# Side-chain replacements in an antibody Fv against a cytochrome c domain

The target was a cytochrome c domain-containing protein from a Nitrospirota bacterium: MKKLMFGLVLMLCFSFTASADDVKNGEAIFHKKCKACHRLTDGTKVGPGLLGVTKRRSMEWLHRWLQNPKGMIKSGDPIAVALKKKYKKTMRKLKEMQTEQNRKDIIAFLKQNDSAL

The starting antibody Fv had these variable domains: VH: DVQLQESGPSLVKPSQTLSLTCSVTGDSITRDYWSWIRKFPGNRLEYMGYVYSTGYISYNPSLKSRISITRDTSKNQYYLDLNSVTTEDTATYYCANFLPDYWGQGTLVTVSA VL: DIVLTQSPATLSVTPGNSVSLSCRASQSVDELLHWYQQKSHESPRLLIKAADILESGIPSRFSGSGSGTDFTLSINSVETEDFGMYFCQQADDGVETFGGGTKLEIK

Folding the sequences together gives this model.
Amino acid sequence: MKKLMFGLVLMLCFSFTASADDVKNGEAIFHKKCKACHRLTDGTKVGPGLLGVTKRRSMEWLHRWLQNPKGMIKSGDPIAVALKKKYKKTMRKLKEMQTEQNRKDIIAFLKQNDSAL
Amino acid sequence: DVQLQESGPSLVKPSQTLSLTCSVTGDSITRDYWSWIRKFPGNRLEYMGYVYSTGYISYNPSLKSRISITRDTSKNQYYLDLNSVTTEDTATYYCANFLPDYWGQGTLVTVSA
Amino acid sequence: DIVLTQSPATLSVTPGNSVSLSCRASQSVDELLHWYQQKSHESPRLLIKAADILESGIPSRFSGSGSGTDFTLSINSVETEDFGMYFCQQADDGVETFGGGTKLEIK
């Protein structure tokens, strides 16, 4: 005696709608929160100019730095410590940078700024 | 050496559009932020808005319905248009970068019937 | 909008004396407060950026201090070329705003 269980064969189409990085959102965050201290050229304002930053720093480094600059300095990261020594002011920990997608978006904007290099 | 210079009419009638040009030498307006700031009689300064090198624009909300900032990168110039002016728009108009650390000479625009 | 209140409105000083100019913000601007000088018939000139950073080419008799809501521009041993208007500006949030200015004049 066979029990035929017709389970619903759910064809699981895993539709991962990967969000493309949003350069426009990254730009808007930069203009609202970052421009007061940073040029997008190589010139110093309050902090360093950011031209070439995506070529100088790894993606992992940028994520950590944007998320918690003070924490990176305290951890003894050589680059973070050198930046503190040179510019004397500490970059703020921003609410906007606590979201991974926002960090990806601002990095995408910075990559666009660096694309002419 | 970065230099900014404003040009345009010194007299505009009420309800018309005030149009100014900023000519930039010594740097490219395809870099950085480029601003308009005005100083009223009585020494009150007002930040009007800016254009960023990508074309990103930000306006003072008090002016948002009347202001337009545009640019011509081939001439290294950017522009202010302020629509529907009144006598309260009489001011000295400056172009500047952002912080600002470079300012134009300023041009007095009088709005009078 | 963040309101910046400068005091005094006018400050009379004999050259050689020292002065302090005040700027108070209606809410915290952290350290994002800049100081400008404007002499008669001239454009504004940046003196101090981010509360306490002296702009290149500005005499060392100028200094700035403060954070949050209370900021001071100090001029040690005022010289005759220092007379004019002084403005503070915040750049922390929203629309950049300026203080109403302090006129520094000869006593």
């Amino acid at each position: 005696m066979k029990k035929l269980m017709f389970g619903l064969v759910l064809m699981l189409c895993f539709s991962f709608t990967a969000s493309a990085d949003d350069v426009k959102n990254g730009e808007a965050i930069f203009h609202k929160k970052c421009k007061a201290c940073h040029r997008l050229t190589d010139g110093t304002k309050v902090g360093p100019g950011l031209l070439g930053v995506t070529k100088r720093r790894s993606m992992e480094w940028l994520h950590r730095w944007l998320q918690n600059p003070k924490g990176m300095i305290k951890s003894g990261d050589p680059i973070a410590v050198a930046l503190k020594k040179k510019y004397k002011k500490t970059m703020r920990k921003l609410k906007e940078m606590q979201t991974e997608q926002n960090r990806k978006d601002i990095i995408a904007f910075l990559k666009q700024n660096d694309s002419a290099l | 050496d970065v230099q900014l210079q404003e040009s345009g009419p010194s007299l505009v009638k009420p309800s018309q559009t005030l149009s100014l040009t900023c000519s930039v030498t010594g740097d490219s307006i395809t870099r950085d932020y480029w601003s308009w700031i005005r100083k009223f009689p009585g020494n009150r300064l007002e930040y009007m808005g800016y254009v960023y090198s990508t074309g990103y624009i930000s306006y003072n909300p008090s002016l948002k319905s009347r202001i337009s900032i545009t640019r011509d990168t081939s001439k290294n110039q950017y522009y202010l248009d302020l629509n529907s002016v009144t006598t309260e728009d009489t001011a000295t108009y400056y172009c500047a970068n952002f912080l600002p650390d470079y300012w134009g000479q300023g041009t007095l625009v009088t709005v009078s019937a | 909008d963040i309101v910046l209140t400068q005091s005094p409105a006018t400050l009379s000083v004999t050259p050689g004396n020292s002065v302090s100019l005040s700027c108070r913000a209606s809410q915290s601007v952290d350290e994002l407060l800049h100081w400008y000088q404007q002499k008669s018939h001239e454009s504004p000139r940046l003196l101090i950026k981010a509360a306490d950073i002296l702009e290149s080419g500005i005499p060392s008799r100028f200094s700035g201090s403060g954070s949050g809501t209370d900021f001071t521009l100090s001029i040690n041993s005022v010289e005759t070329e220092d007379f004019g208007m002084y403005f503070c500006q915040q750049a922390d949030d929203g629309v950049e705003t300026f203080g109403g200015g302090t006129k520094l004049e000869i006593k």

The site was rich in basic residues. It included the target's helical Glu27 and His31, a loop running from Lys35 to Val46, and another from Lys88 to Arg92. Residues are numbered sequentially along each chain, not by an antibody numbering scheme.

All structures and binding effects described here were computed, and none was measured. Each trial made one replacement in the parent sequence, the best design up to that point, and was compared with it.

## VL CDR-L1 and the target's Lys89 loop

The first trial put tyrosine in place of VL Glu31 and was predicted to improve binding. Glutamate had formed a salt bridge with target Lys89. Tyrosine instead lay against both Lys89 and Arg92 and hydrogen-bonded to the backbone of Thr90, while VL Asp30 gained packing against Arg92. Lysine and arginine have long hydrocarbon stems that can rest on a ring, which may have been worth more than one exposed charge pair. Tyr31 entered the parent sequence.

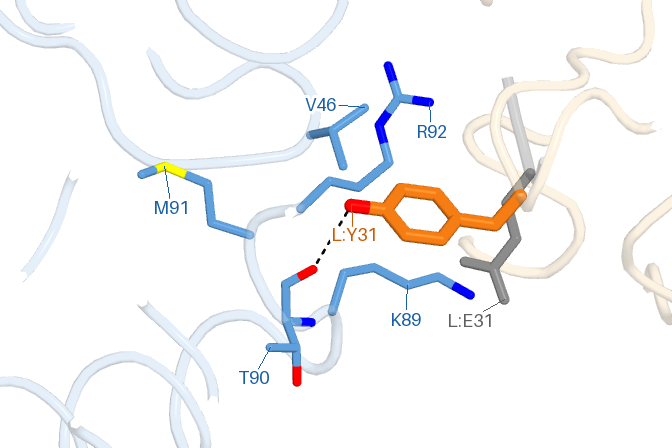
Tyrosine (orange) in place of VL Glu31 (gray), with target residues including Lys89, Thr90 and Arg92 in blue. In every panel, a dashed line is a polar contact in that particular model; only those that persist from model to model count as bonds in the text.

With asparagine in place of VL Tyr31, predicted affinity was far lower. The short amide only grazed target Lys89, the contacts with Thr90 and Arg92 disappeared, and VL Ala50 lost a backbone hydrogen bond to Lys89. Asparagine apparently had neither the ring's reach nor a charge to compensate, and tyrosine stayed.

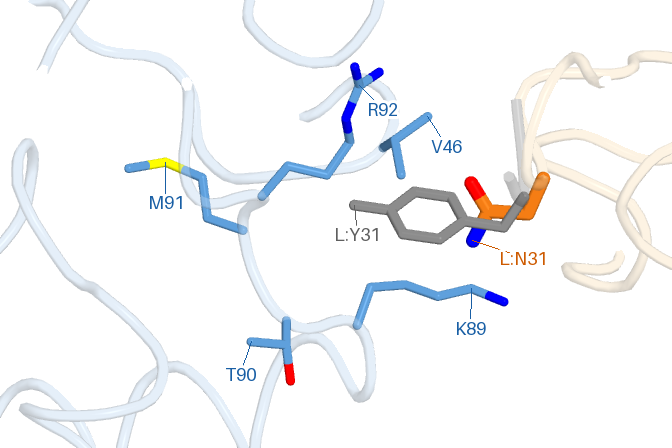
Asparagine in place of VL Tyr31, near target Lys89, Thr90 and Arg92.

Aspartate in place of VL Tyr31 was predicted to weaken binding. It packed against target Lys89 and formed a salt bridge with it, but gave up Thr90 and Arg92, and VL Asp30 lost its packing on Arg92. The charge probably explains why it fared less badly than the similarly sized asparagine. The parent sequence was unchanged.

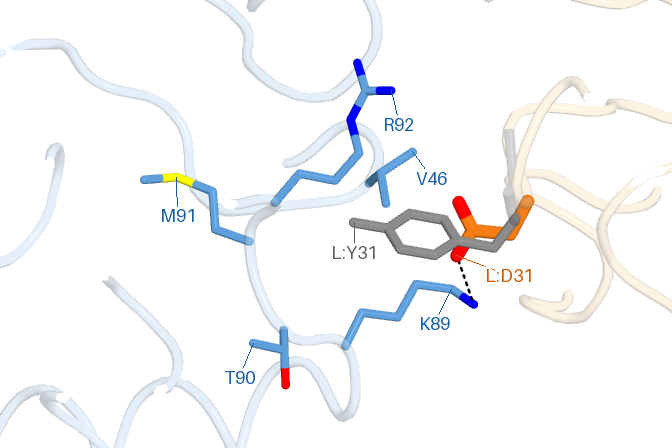
Aspartate in place of VL Tyr31, with target Lys89, Thr90 and Arg92.

## The CDR3 regions and VL CDR-L2

Tryptophan in place of VL Ala91 gave a poorer predicted binder and was not kept. Alanine had scarcely reached target Ala36, and the indole packed against it. However, VL Leu32 lost its own contact with Ala36, and VH Arg31 lost its packing on target Thr41. The bulky ring may have displaced a neighbor and shifted the fit of the Fv.

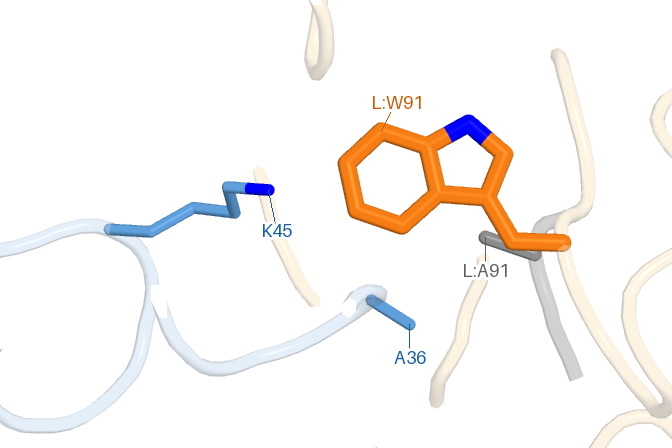
Tryptophan in place of VL Ala91, near target Ala36 and Lys45.

Tyrosine in place of VH Asn97 left predicted affinity about the same. It turned a marginal contact with target Arg39 into a hydrogen bond. VH Asp32 also gained packing on Arg39, and VH Phe98 traded target Lys35 for Arg39 and Lys45, but VH Asp101 lost its salt bridge to Arg39. Gains and losses seemed to cancel, and asparagine remained.

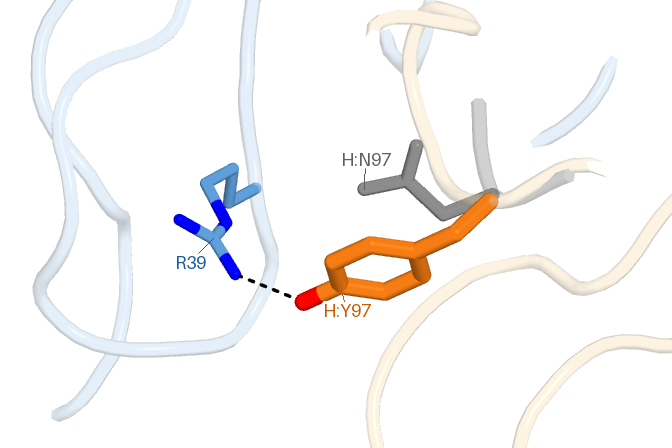
Tyrosine in place of VH Asn97, with target Arg39.

The modelled interface improved with leucine in place of VL Ile53. Isoleucine had packed against target Lys89 alone, whereas leucine also reached Lys88. The two are equal in size, but leucine branches farther from the backbone, which may have suited the lysine stems better. Leu53 was carried forward.

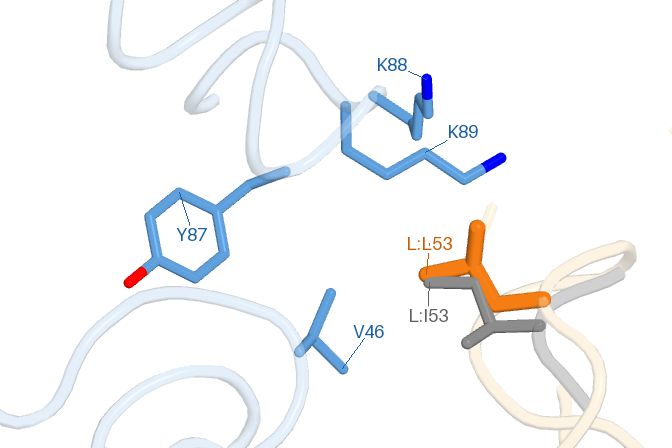
Leucine in place of VL Ile53, near target Tyr87, Lys88 and Lys89.

Tyrosine in place of VL Asp93 was predicted to impair binding. In this parent sequence, aspartate formed a salt bridge with target Lys33, which the ring hardly touched. Unlike at VL position 31, no new packing made up for the lost charge pair, the likely reason for the decline. Aspartate was retained.

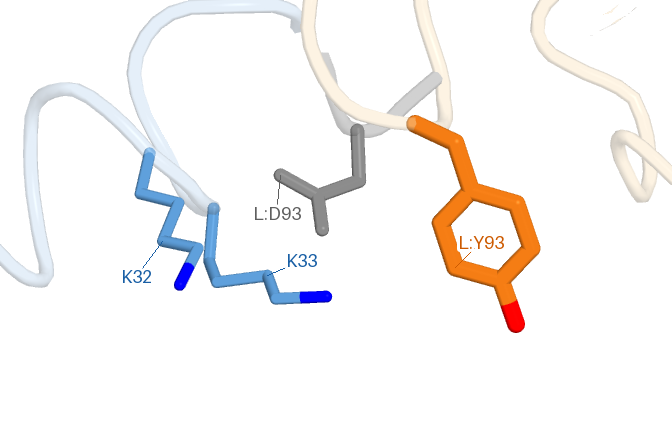
Tyrosine in place of VL Asp93, beside target Lys32 and Lys33.

## VH CDR-H1 and CDR-H2

Asparagine in place of VH Asp32 lowered predicted affinity. The salt bridge to target Arg39 gave way to faint contacts with Arg39 and Thr41. VH Phe98 also lost a backbone hydrogen bond to Arg39, and VL Leu53 lost touch with target Lys88. Because the amide is nearly the same shape as the carboxylate, the result pointed to a need for charge, and Asp32 stayed.

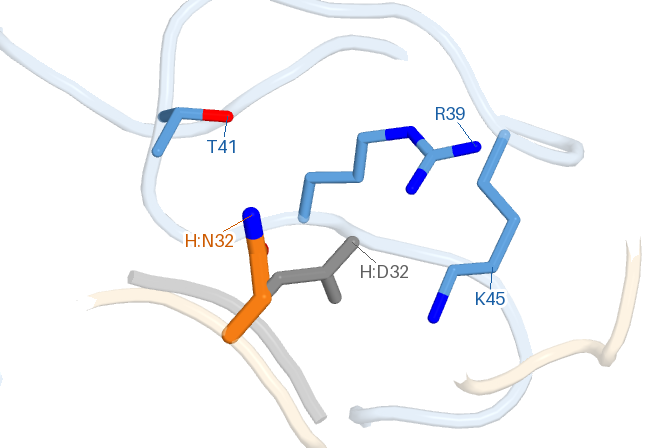
Asparagine in place of VH Asp32, with target Arg39, Thr41 and Lys45.

Aspartate in place of VH Tyr52 was predicted to strengthen binding. The ring had rested on target His31 and Leu40, while aspartate hydrogen-bonded to His31. VH Tyr33 left His31 and bonded to the backbone of target His38, VH Arg31 gained a backbone hydrogen bond to target Thr41, and VH Asp32 packed against Arg39. VH Thr54 lost its hydrogen bond to target Glu27. The short acid may have satisfied His31 while letting CDR-H1 settle against the neighboring target loop. Asp52 joined the parent sequence.

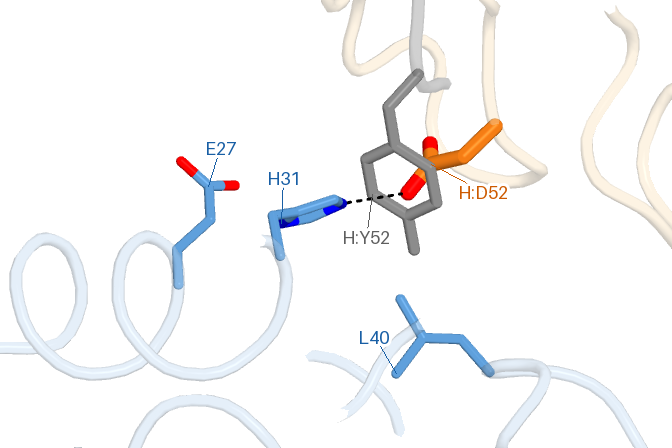
Aspartate in place of VH Tyr52, near target Glu27, His31 and Leu40.

On this new parent sequence, asparagine in place of VH Asp32 again made a poorer predicted binder and was set aside. This time it kept the packing on target Arg39 and formed a hydrogen bond in place of the salt bridge. VH Arg31 lost its bond to target Thr41, and VH Tyr33 its packing on His38. Even in good contact, a neutral amide seemed a poor substitute for the acid.

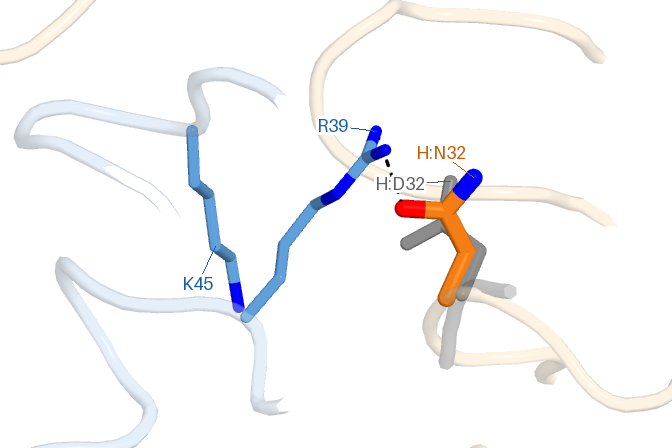
Asparagine in place of VH Asp32, with target Arg39 and Lys45.

The modelled interface deteriorated with serine in place of VH Asp52. Serine only brushed target Glu27 and His31, losing the hydrogen bond. VH Tyr33 abandoned target His38, returning to His31 and touching Phe30, and VH Asp32 lost its packing on Arg39. Small size alone therefore seemed insufficient. Aspartate, which was kept, probably helped by engaging His31 and freeing Tyr33.

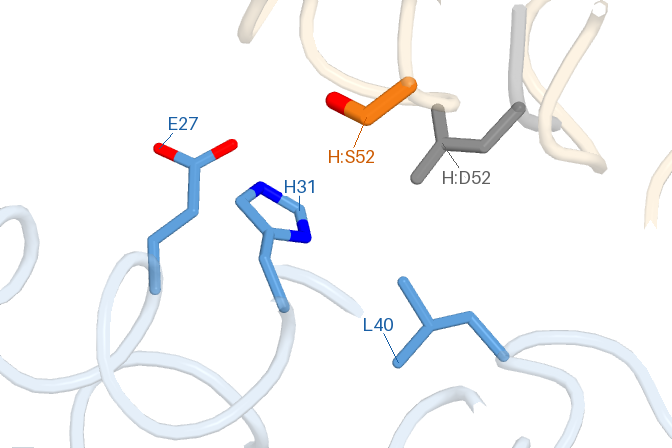
Serine in place of VH Asp52, near target Glu27, His31 and Leu40.

## VL position 31

Restoring glutamate in place of VL Tyr31 was predicted to weaken binding. The salt bridge to target Lys89 returned, at the cost of the ring's packing on Lys89 and Arg92 and its bond to Thr90. Tyrosine's advantage had thus survived the replacements elsewhere, and it stayed.

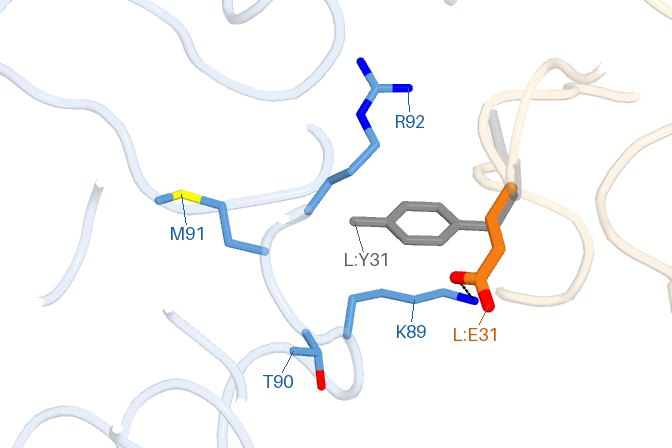
Glutamate in place of VL Tyr31, with target Lys89, Thr90 and Arg92.

Predicted affinity was also lower with aspartate in place of VL Tyr31. It made only the salt bridge to target Lys89, and VH Tyr33 lost packing on target His38. Neither acid spanned the loop as tyrosine did, so the parent sequence was unchanged.

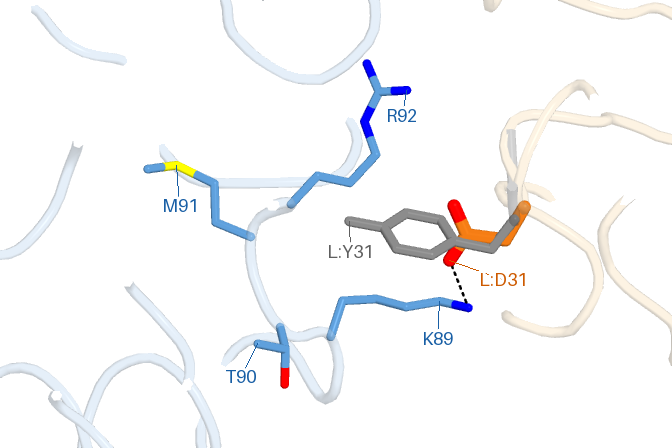
Aspartate in place of VL Tyr31, beside target Lys89, Thr90 and Arg92.

## The VH loops around target Lys35 and Arg39

Glycine in place of VH Phe98 produced a better predicted binder. Phenylalanine had packed against target Lys35 and Ala36 and made a backbone hydrogen bond to Lys45, whereas glycine made only slight contact with Arg39 and Lys45. The one gain was a salt bridge from VH Asp101 to target Arg39. These contacts do not fully explain the result, though removing the ring may have eased crowding or let CDR-H3 adjust. Gly98 was adopted.

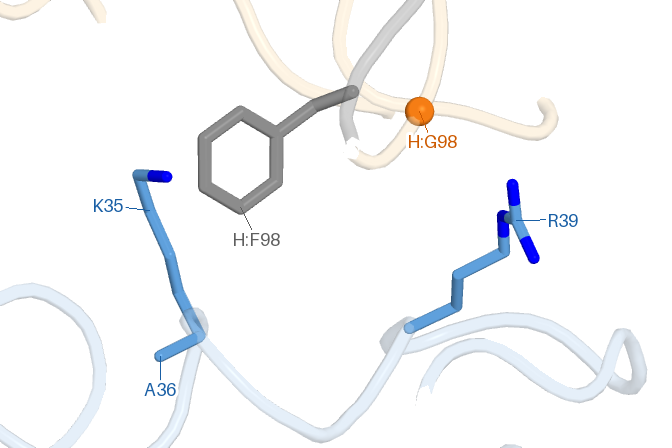
Glycine in place of VH Phe98, near target Lys35, Ala36 and Arg39.

Valine in place of VH Tyr33 was predicted to impair binding severely. Tyrosine had packed against target Lys35, His38, Arg39 and Lys45 and hydrogen-bonded to the His38 backbone. Valine reached only Lys35, and VH Arg31 exchanged its backbone bond to target Thr41 for simple packing. Short and without a hydroxyl, valine presumably could not fill this central position, so tyrosine remained.

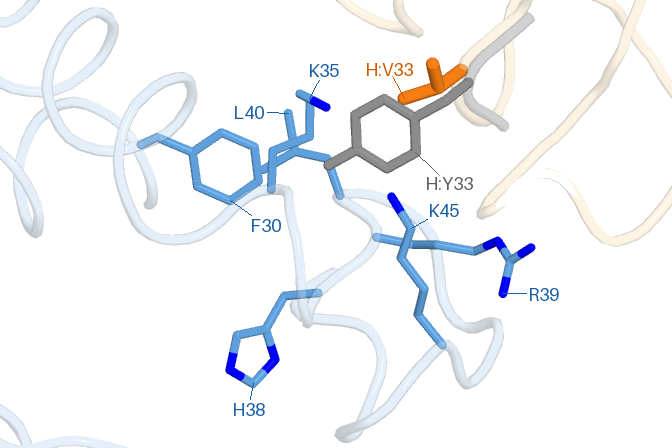
Valine in place of VH Tyr33, among target Lys35, His38, Arg39 and Lys45.

Histidine in place of VH Ser58, in CDR-H2, made no clear difference to predicted binding. Neither residue held a lasting contact with the target, which probably explains the indifference. Serine was kept.

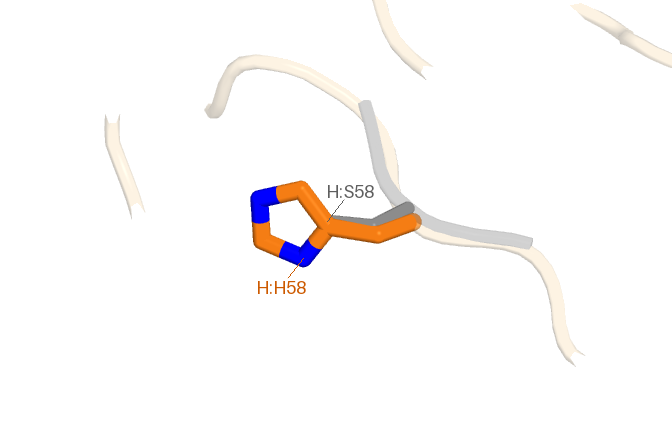
Histidine in place of VH Ser58, with no target residue close enough to be drawn.

## The whole interface

The best design carried VH Asp52 and Gly98 together with VL Tyr31 and Leu53. It was a far better predicted binder than the starting Fv, and its interface was modelled with confidence.

Its sequences were: VH: DVQLQESGPSLVKPSQTLSLTCSVTGDSITRDYWSWIRKFPGNRLEYMGYVDSTGYISYNPSLKSRISITRDTSKNQYYLDLNSVTTEDTATYYCANGLPDYWGQGTLVTVSA VL: DIVLTQSPATLSVTPGNSVSLSCRASQSVDYLLHWYQQKSHESPRLLIKAADLLESGIPSRFSGSGSGTDFTLSINSVETEDFGMYFCQQADDGVETFGGGTKLEIK

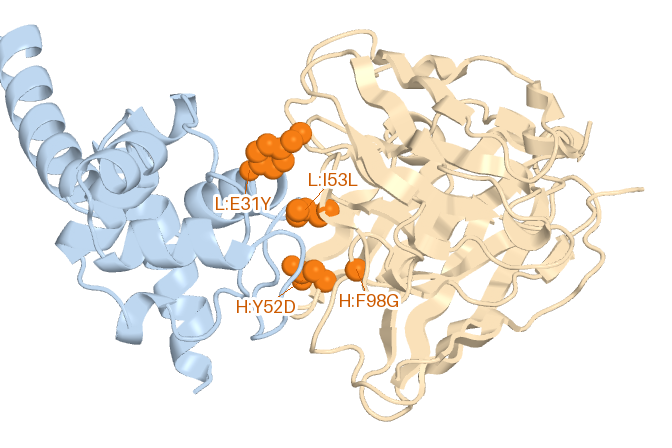
The final complex, with the target in pale blue, the Fv in pale orange and the side chains that differ from the start as orange spheres.

Against this target, the predictions favored two tyrosines that each packed against basic side chains and hydrogen-bonded to the backbone: VH Tyr33 at the target's Lys35–Lys45 loop, and VL Tyr31 across Lys89 to Arg92. They also favored leucine at VL 53 beside target Lys89, aspartate at VH 52 to engage target His31, and glycine over phenylalanine at VH 98.

Acids were preferred at VH 32, facing target Arg39, and at VL 93, although the latter's bridge to Lys33 was not seen in every model. Further salt bridges in the final model, at positions never varied, joined VH Arg31 and Asp101 to target Asp42 and Arg39, and VL Asp52, Asp92 and Glu96 to target Lys89, Arg92 and Lys35.

The predictions argued against shortening either tyrosine, neutralizing VH Asp32, using serine at VH 52, or putting large rings at VL 91 or 93. Despite the site's positive charge, an acid was not always the favored partner: where a ring could span several target residues, it outperformed a single salt bridge in the models.